Antibody variants against a bacterial DUF4160 domain-containing protein

The site on this bacterial DUF4160 domain-containing protein posed a problem of mixed chemistry. Its N-terminus, strands, loops and helix placed aromatic and aliphatic side chains among charges of both signs, so an antibody Fv had to cover nonpolar surface without stranding polar groups. All structures and binding effects here were computed, and none of the antibodies was made or assayed.

Target sequence: MPTVLKIDGFRFFFFSDEHNPVHIHVEKGDGYMRVELETLKVTNKQKFTKNDEKKIMSIIKEHHEKLIGAWNEYFNQ

Starting Fv: VH: EVQLVQSGAEVKKPGASVKVSCKASGYKLIIANHHWVRQAPGQGLEWIGYIILVEGVTTYRRKFQGRVTMTADTSTSTVYMELSSLRSEDTAVYYCARNLDGSPALGYWGQGTLVTVSS VL: DVQVTQSPSSLSASVGDRVTITCRSSQSLSSPYFIIDFSWYLHKPGKAPQLLIYEASSRASGVPDRFSGSGSGTDFTLTISSLQPEDFATYYCQQSIKQPFTFGQGTKVEIK

In silico complex, binder last:
């Protein structure tokens, strides 16, 4: 379960057995979110507030190239 | 306080199955990743697989694929591992473990369950 | 599979000694994209394993300062700066990047 980013207590990571569409998992405390990286669609959300979600999406947009590059490095081998 | 309490020791014959339980307290089961690790006598730790309830995902080490099933019951806060077609080399202490918050590292462990497979 | 080879297999040491244990992975665990999810555990007979170090160098809560981890790429090290009576145990490293999440074979630290 490789971790790509840890920012503001949020962990951005992949599960080891992922498939398309390209997505990222986000956790902090009891909160969890899954985001498709090409559409920025939230496909699962548990216990994050709207403020948490806004911050998460801002981080994803800022680091989008890194997150895509991480996916390609991990799953295209 | 996070705690993981496992079911008691089991003695099984070759070809049987065993189902080990791991009761969690101090957190909500759905938000954590639960792993199973075993240690055969005189051997090191061996990772078996994990269950991720929030995504409904199980992943097993290839050598156990087809013989292991990991399940959970959120109403009792319990995770389970069932190992079938037991062999003598499956004799081991079986641990459940939970990831540390913010890391895949195994921060919390059950006390272990001895499973003995003998003729 | 990523193989993780731990050395030494055992060592004898006295209280107060500096102890170094190494693990080498068969593949580089470093990446420009990933945090190094490499961990160290302490294990005593009859007890559950205890997490000491995660992310190669971060101490788990409640773990004394005498434990430190370092490393990147293929080479990882656990150091105990001044061995204490409660530190006589078997130590395991683990990589949690690529499944199966393999452990080293263990290092038994015995009283001299």
């Amino acid at each position: 379960m490789p971790t790509v980013l840890k920012i503001d207590g949020f962990r951005f990571f992949f599960f080891s057995d992922e498939h398309n569409p390209v997505h990222i998992h986000v956790e902090k405390g009891d909160g969890y979110m899954r985001v498709e990286l090409e559409t920025l669609k939230v496909t699962n959300k548990q216990k994050f507030t709207k403020n948490d979600e806004k911050k998460i999406m801002s981080i994803i947009k800022e680091h989008h190239e890194k997150l895509i590059g991480a996916w390609n490095e991990y799953f295209n081998q | 306080e996070v705690q993981l309490v496992q079911s008691g020791a089991e003695v099984k014959k070759p070809g049987a199955s065993v189902k080990v339980s791991c009761k969690a307290s101090g957190y909500k089961l759905i938000i954590a990743n639960h792993h199973w690790v075993r240690q055969a006598p005189g051997q090191g730790l061996e990772w078996i697989g994990y269950i991720i309830l929030v995504e409904g995902v199980t992943t097993y080490r290839r050598k156990f694929q087809g013989r292991v099933t990991m399940t959970a019951d959120t109403s009792t806060s319990t995770v389970y591992m069932e190992l079938s077609s037991l062999r003598s080399e499956d004799t081991a202490v079986y641990y459940c473990a939970r990831n540390l918050d913010g890391s895949p590292a195994l921060g919390y462990w059950g006390q272990g369950t001895l499973v003995t497979v003998s003729s | 599979d990523v193989q993780v080879t731990q050395s030494p297999s055992s060592l004898s040491a006295s209280v107060g000694d500096r102890v170094t244990i190494t693990c080498r992975s068969s593949q580089s665990l470093s990446s420009p994209y990933f945090i190094i999810d490499f961990s160290w555990y302490l294990h005593k007979p009859g007890k559950a394993p205890q997490l000491l170090i995660y992310e190669a160098s971060s101490r788990a809560s409640g773990v004394p300062d005498r434990f430190s981890g370092s490393g990147s790429g293929t080479d990882f090290t656990l150091t105990i700066s001044s061995l204490q009576p409660e530190d006589f145990a078997t130590y395991y490293c683990q990589q949690s990047i690529k499944q199966p999440f393999t452990f080293g074979q263990g290092t038994k630290v015995e009283i001299k």

Antibody residues carry HC for the heavy chain or LC for the light chain, and residues without a chain label belong to the target. Numbering is sequential along each chain. Each trial was built on and compared with the incumbent, the best design up to that point.

Trial 1 combined HC Y50D with HC V54W, and predicted binding was greatly reduced. HC Tyr50 had rested on Met1, while HC Val54 had touched Tyr32 and hydrogen-bonded to Asn44 through its backbone. The variant could not be placed reliably, so contacts could not explain the loss.

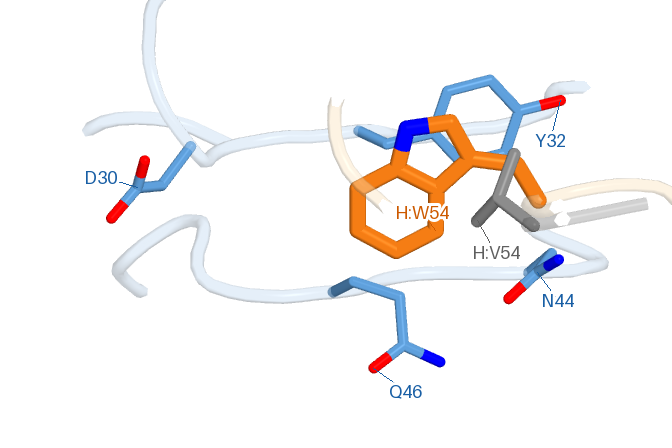
HC V54W is shown near Asp30, Tyr32, Asn44 and Gln46, with the old side chain gray, the new one orange and target residues blue. Dashes in these pictures mark polar contacts in a single prediction; the text goes by what most predictions agree on, which may be fewer bonds.

Trial 2, HC I31Q with HC E55D, was expected to reduce affinity sharply. HC Ile31 had lain against Asp30, and HC Glu55 had formed a salt bridge to Arg34 and hydrogen bonds to Tyr32 and Asn44. The shorter aspartate may have failed to span that network, but there was no trustworthy model of the complex, and neither mutation was tried alone.

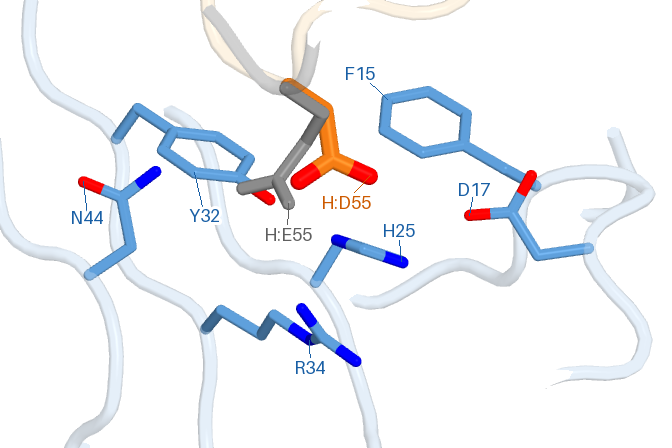
HC E55D is shown with target Phe15, Tyr32, Arg34 and Asn44.

Trial 3 introduced LC Y33W and left predicted binding essentially unchanged. Tryptophan covered the same helical residues as tyrosine, namely Lys66, Gly69, Ala70 and Glu73, so the larger ring found no new partner.

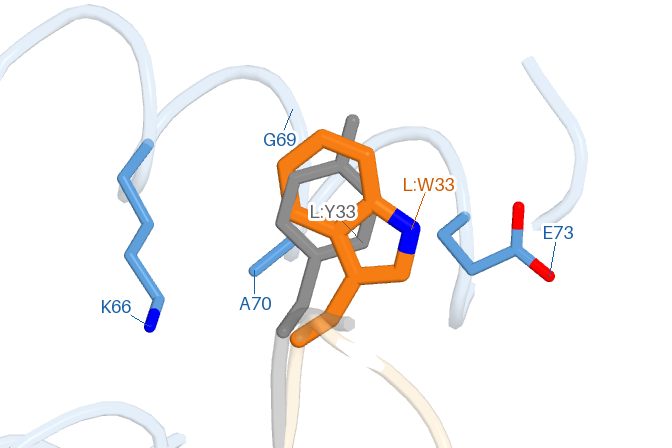
LC Y33W appears beside target Lys66, Gly69, Ala70 and Glu73.

In trial 4, LC F34I and LC I35Y made little difference to predicted binding. LC Phe34 had contacted Pro2, Val4, Phe14, Ala70 and Tyr74, of which isoleucine kept only Pro2. LC Tyr35 preserved the backbone hydrogen bond with Thr3 and added contact with Val4 and Leu5, possibly offsetting that loss.

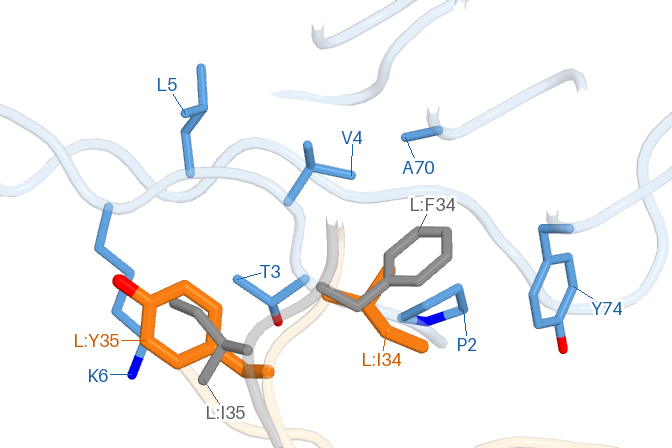
LC F34I and LC I35Y are drawn with target Pro2 through Lys6, Ala70 and Tyr74.

Trial 5 paired HC N33L with HC E55S, and predicted binding was reduced. HC Leu33 reached Phe15 as well as Met1, but HC Ser55 made no lasting contact. Losing the glutamate's salt bridge and hydrogen bonds probably outweighed the added nonpolar contact.

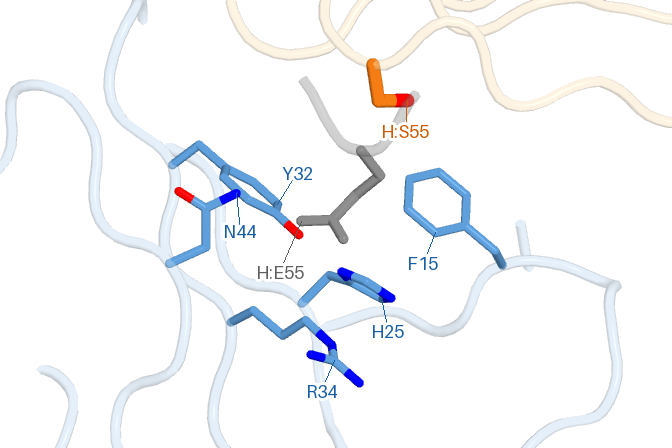
HC E55S is shown with target Phe15, His25, Tyr32, Arg34 and Asn44.

Trial 6, HC Y50Q with LC E55Q, was expected to reduce affinity. HC Gln50 only grazed Met1, and neutral LC Gln55 gave up the salt bridge to Lys6, which also lost its hydrogen bond to the HC Gly102 backbone. Either mutation could have been responsible. The starting design remained the incumbent.

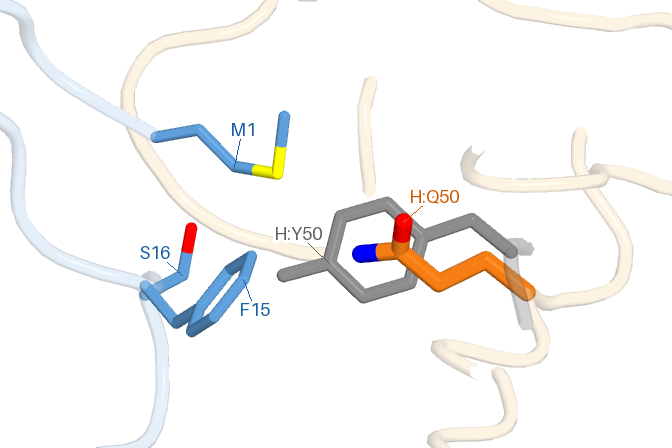
HC Y50Q appears near target Met1, Phe15 and Ser16.

With LC K98R and LC Q99T in trial 7, predicted binding was improved, and both were carried forward. LC Lys98 had hydrogen-bonded to Gln77, whereas arginine lay against Tyr74 and bonded to its backbone, a role suited to the flat, donor-rich guanidinium group. LC Thr99 kept the Ser16 contact, and HC Thr59 gained a hydrogen bond to Asp17. The two mutations' shares were not separated.

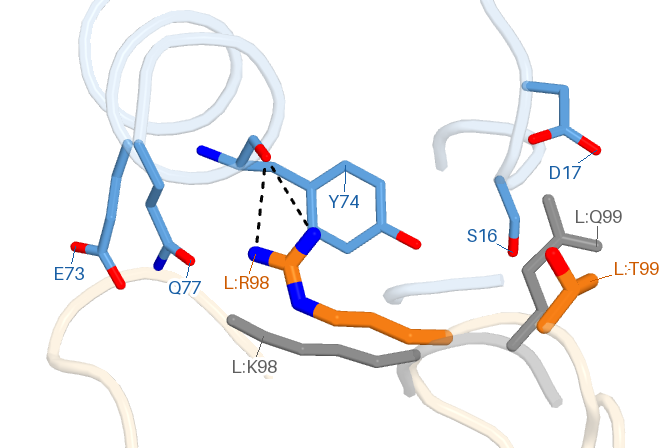
LC K98R and LC Q99T are shown with target Ser16, Asp17, Tyr74 and Gln77.

Trial 8 made LC F34N and LC I97W, which reduced predicted binding. LC Trp97 added packing against Pro2 and Tyr74, but LC Asn34 lost hold of the hydrophobic patch, and neighboring LC Tyr33 shifted off Gly69 and Glu73. A small polar amide facing that patch was the likelier cause.

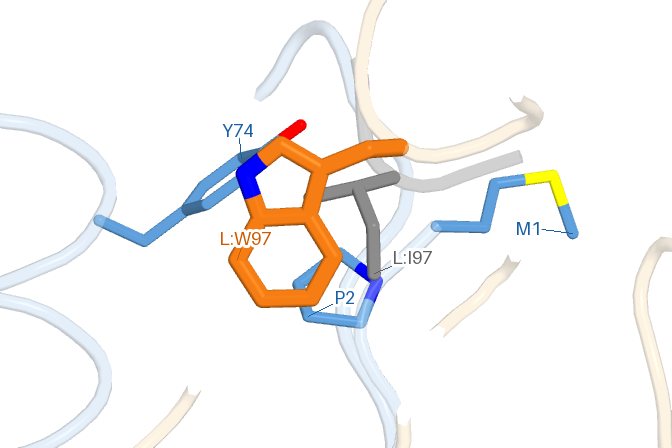
LC I97W is drawn beside target Met1, Pro2 and Tyr74.

Trial 9, LC D37E alone, was expected to enhance affinity and became the incumbent. Aspartate had scarcely reached the target's first three residues, while glutamate hydrogen-bonded to both the backbone and side chain of Thr3. With the charge unchanged, the extra methylene apparently supplied the missing reach.

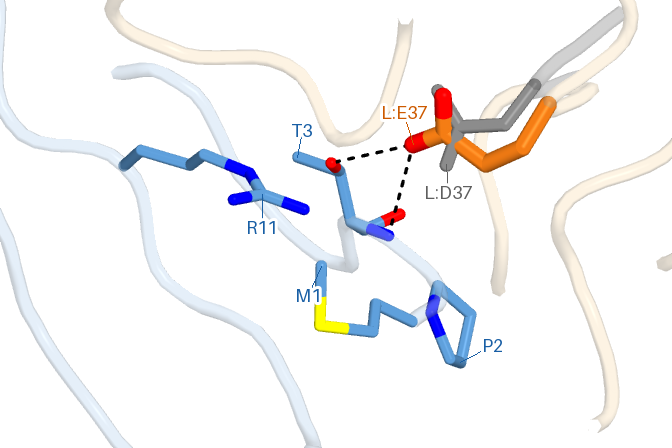
LC D37E is shown with target Met1, Pro2, Thr3 and Arg11.

Trial 10 combined HC I52F with LC Y33R, and predicted binding was about the same. HC Phe52 extended beyond Phe15 to Phe13 and Tyr32, while LC Arg33 lost Lys66 and formed a salt bridge with Glu73. The new contacts brought no net benefit, and the pair was not kept.

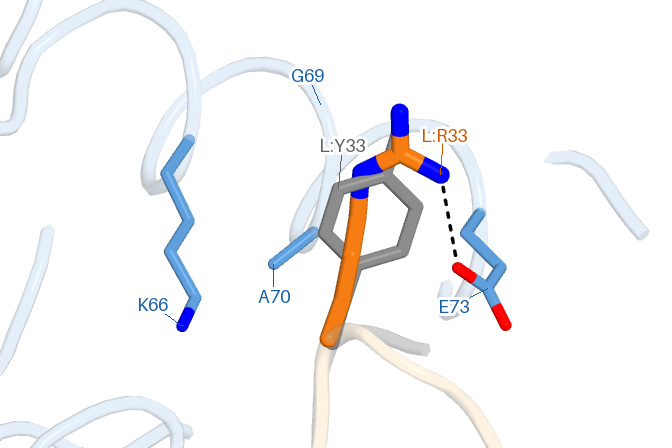
LC Y33R appears with target Lys66, Gly69, Ala70 and Glu73.

In trial 11, HC K28F and HC N33F improved predicted binding and entered the incumbent. HC Lys28 had sat near the like charge of Lys47, whereas phenylalanine packed against that residue and Asp30. HC Phe33 contacted Met1, Phe13 and Phe15, a surface that asparagine had hardly engaged. Relief of repulsion and better nonpolar burial may both have contributed.

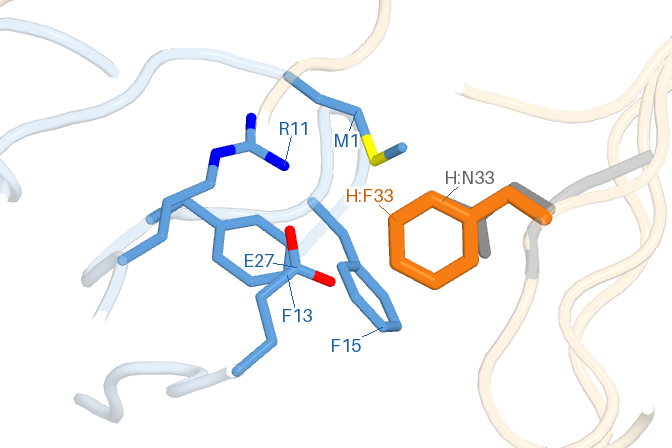
HC N33F is shown among target Met1, Arg11, Phe13, Phe15 and Glu27.

Trial 12, HC Y50H, left predicted binding roughly unchanged and was set aside. The smaller ring largely withdrew from Met1, but HC Ile52 gained contact there, perhaps compensating.

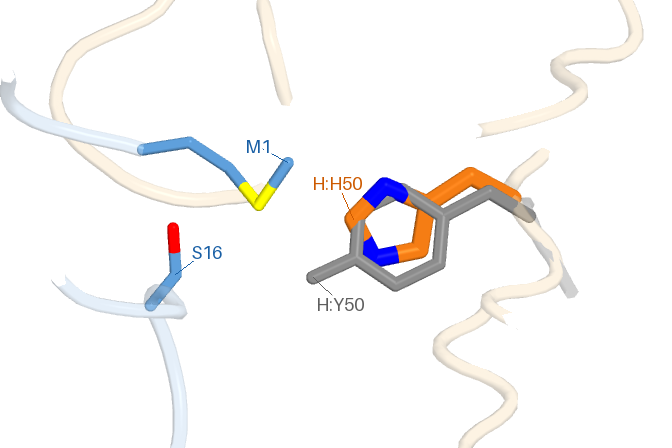
HC Y50H is drawn near target Met1 and Ser16.

Trial 13 joined HC I31T to LC I97F, a pair expected to enhance affinity, and both were retained. HC Thr31 kept contact with Asp30 and Tyr32, reached Gln46 and added a hydrogen bond to the Asp30 backbone, which an isoleucine side chain cannot make. LC Phe97 lost a backbone bond to Ser16 but kept those to Met1 and Tyr74, and now packed against Tyr74 as well as Pro2. The gain could have come from either site.

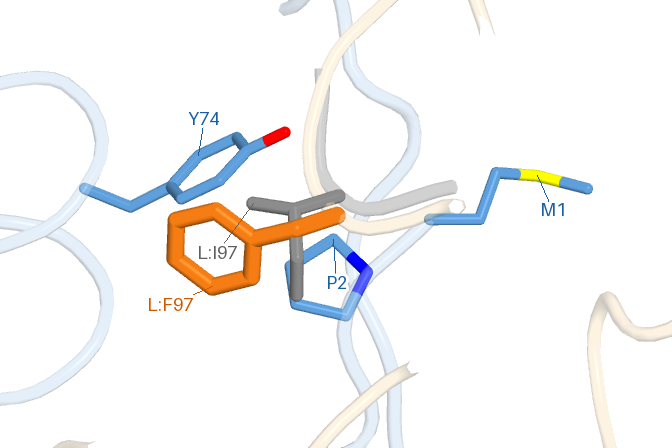
LC I97F appears beside target Met1, Pro2 and Tyr74.

Trial 14 made HC Y50Q alone, and predicted binding was effectively unchanged, so tyrosine stayed. Glutamine again made only marginal contact with Met1. This tolerance pointed to LC E55Q as the costly mutation in trial 6, although the intervening changes, including HC Phe33 against Met1, might have made the tyrosine less important.

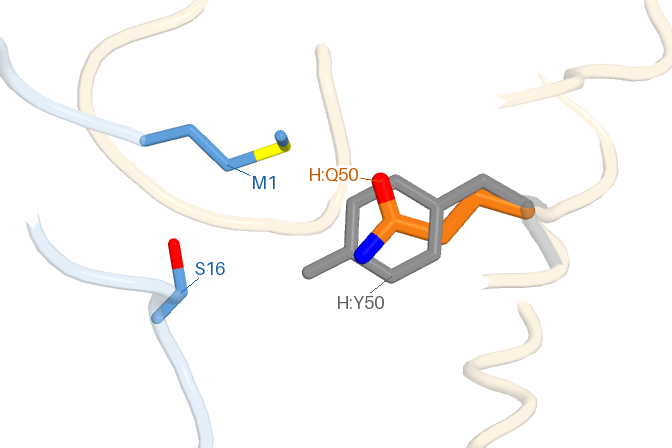
HC Y50Q is shown with target Met1 and Ser16.

In trial 15, LC F38L with LC F97H had little effect on predicted binding, and the incumbent stood. Neither residue at LC position 38 engaged the target consistently. LC His97 reproduced phenylalanine's packing and backbone bonds, suggesting that a more polar ring could serve.

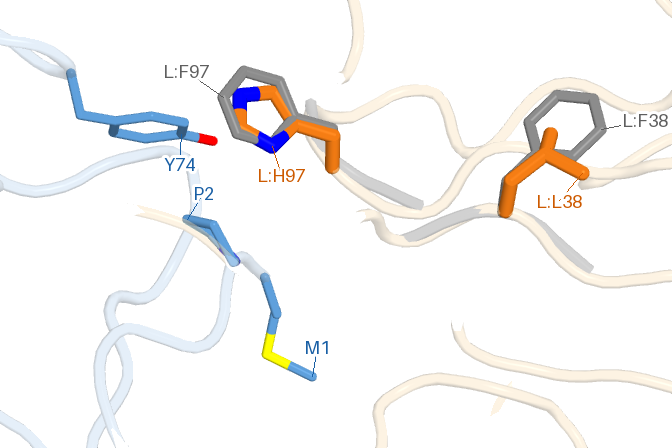
LC F97H and LC F38L are drawn with target Met1, Pro2 and Tyr74.

Trial 16, HC I52L, was expected to leave affinity about level and was not adopted. Leucine touched Phe15 just as its isomer had, consistent with a loose requirement for shape.

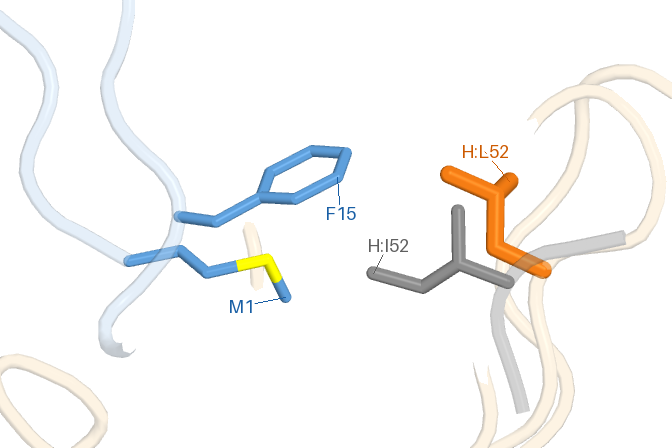
HC I52L appears near target Met1 and Phe15.

Trial 17 paired HC T59R with LC Y33Q, and predicted binding was nearly unchanged. HC Arg59 replaced a hydrogen bond to Asp17 with a salt bridge, while LC Gln33 hydrogen-bonded to Lys66 and lost Gly69. The cost of removing water from these polar groups may have cancelled any gain, and neither mutation was kept.

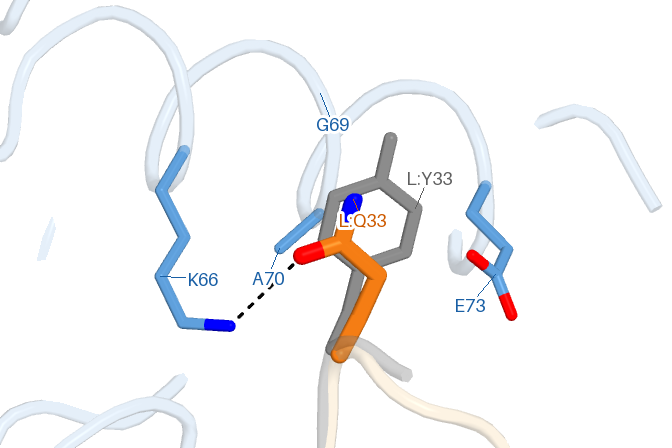
LC Y33Q is shown beside target Lys66, Gly69, Ala70 and Glu73.

In trial 18, HC T59Y and LC T99N left predicted binding much as it was, and the incumbent held. HC Tyr59 leaned on Asp17 instead of hydrogen-bonding to it, while LC Asn99 supplied such a bond and stayed against Ser16, plausibly an even exchange.

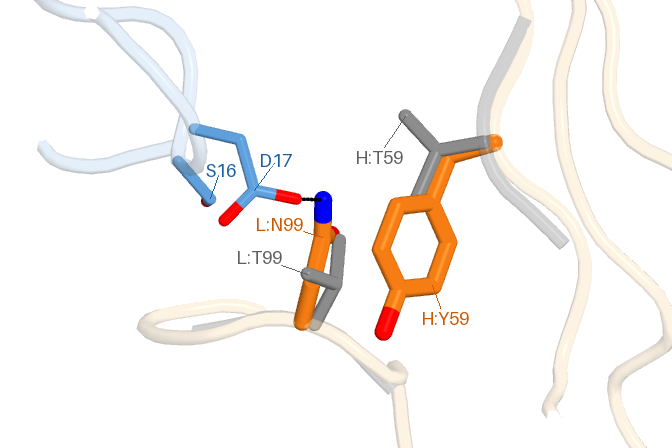
LC T99N and HC T59Y are drawn with target Ser16 and Asp17.

The best design overall came from trial 13, with predicted binding greatly improved over the start. It carried HC K28F, HC I31T and HC N33F, together with LC D37E, LC I97F, LC K98R and LC Q99T.

Final Fv: VH: EVQLVQSGAEVKKPGASVKVSCKASGYFLITAFHHWVRQAPGQGLEWIGYIILVEGVTTYRRKFQGRVTMTADTSTSTVYMELSSLRSEDTAVYYCARNLDGSPALGYWGQGTLVTVSS VL: DVQVTQSPSSLSASVGDRVTITCRSSQSLSSPYFIIEFSWYLHKPGKAPQLLIYEASSRASGVPDRFSGSGSGTDFTLTISSLQPEDFATYYCQQSFRTPFTFGQGTKVEIK

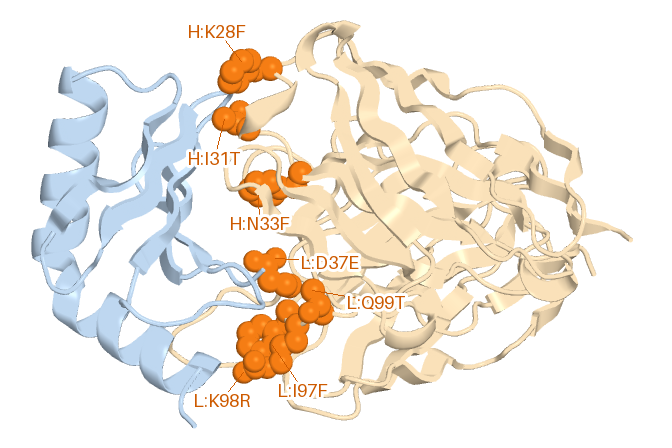
The whole final complex is shown with the target pale blue, the antibody pale orange and side chains that differ from the start as orange spheres.

The predictions favored a binder that enclosed the target's N-terminus with both packing and hydrogen bonds. That meant an aromatic HC Phe33 against Met1 and Phe13, a hydrophobic residue at LC position 34, and a ring at LC position 97 against Pro2 and Tyr74, with LC Arg98 alongside. The backbones of LC Ile35, LC Ser96 and LC Phe97 bonded directly to the target's. Near Asp30 and Lys47, the favored designs had uncharged HC Phe28 and hydrogen-bonding HC Thr31. Three glutamates met polar partners: LC Glu37 at Thr3, LC Glu55 at Lys6, and HC Glu55 at Tyr32, Arg34 and Asn44. Of these preferences, only LC Glu37 was isolated by a single mutation.

The predictions argued against shortening or neutralizing those glutamates, placing a small polar residue at LC position 34, or combining HC Asp50 with HC Trp54. LC position 33 and HC positions 52 and 59 accepted several side chains, but extra bulk or a new salt bridge there brought no predicted advantage in the combinations tried.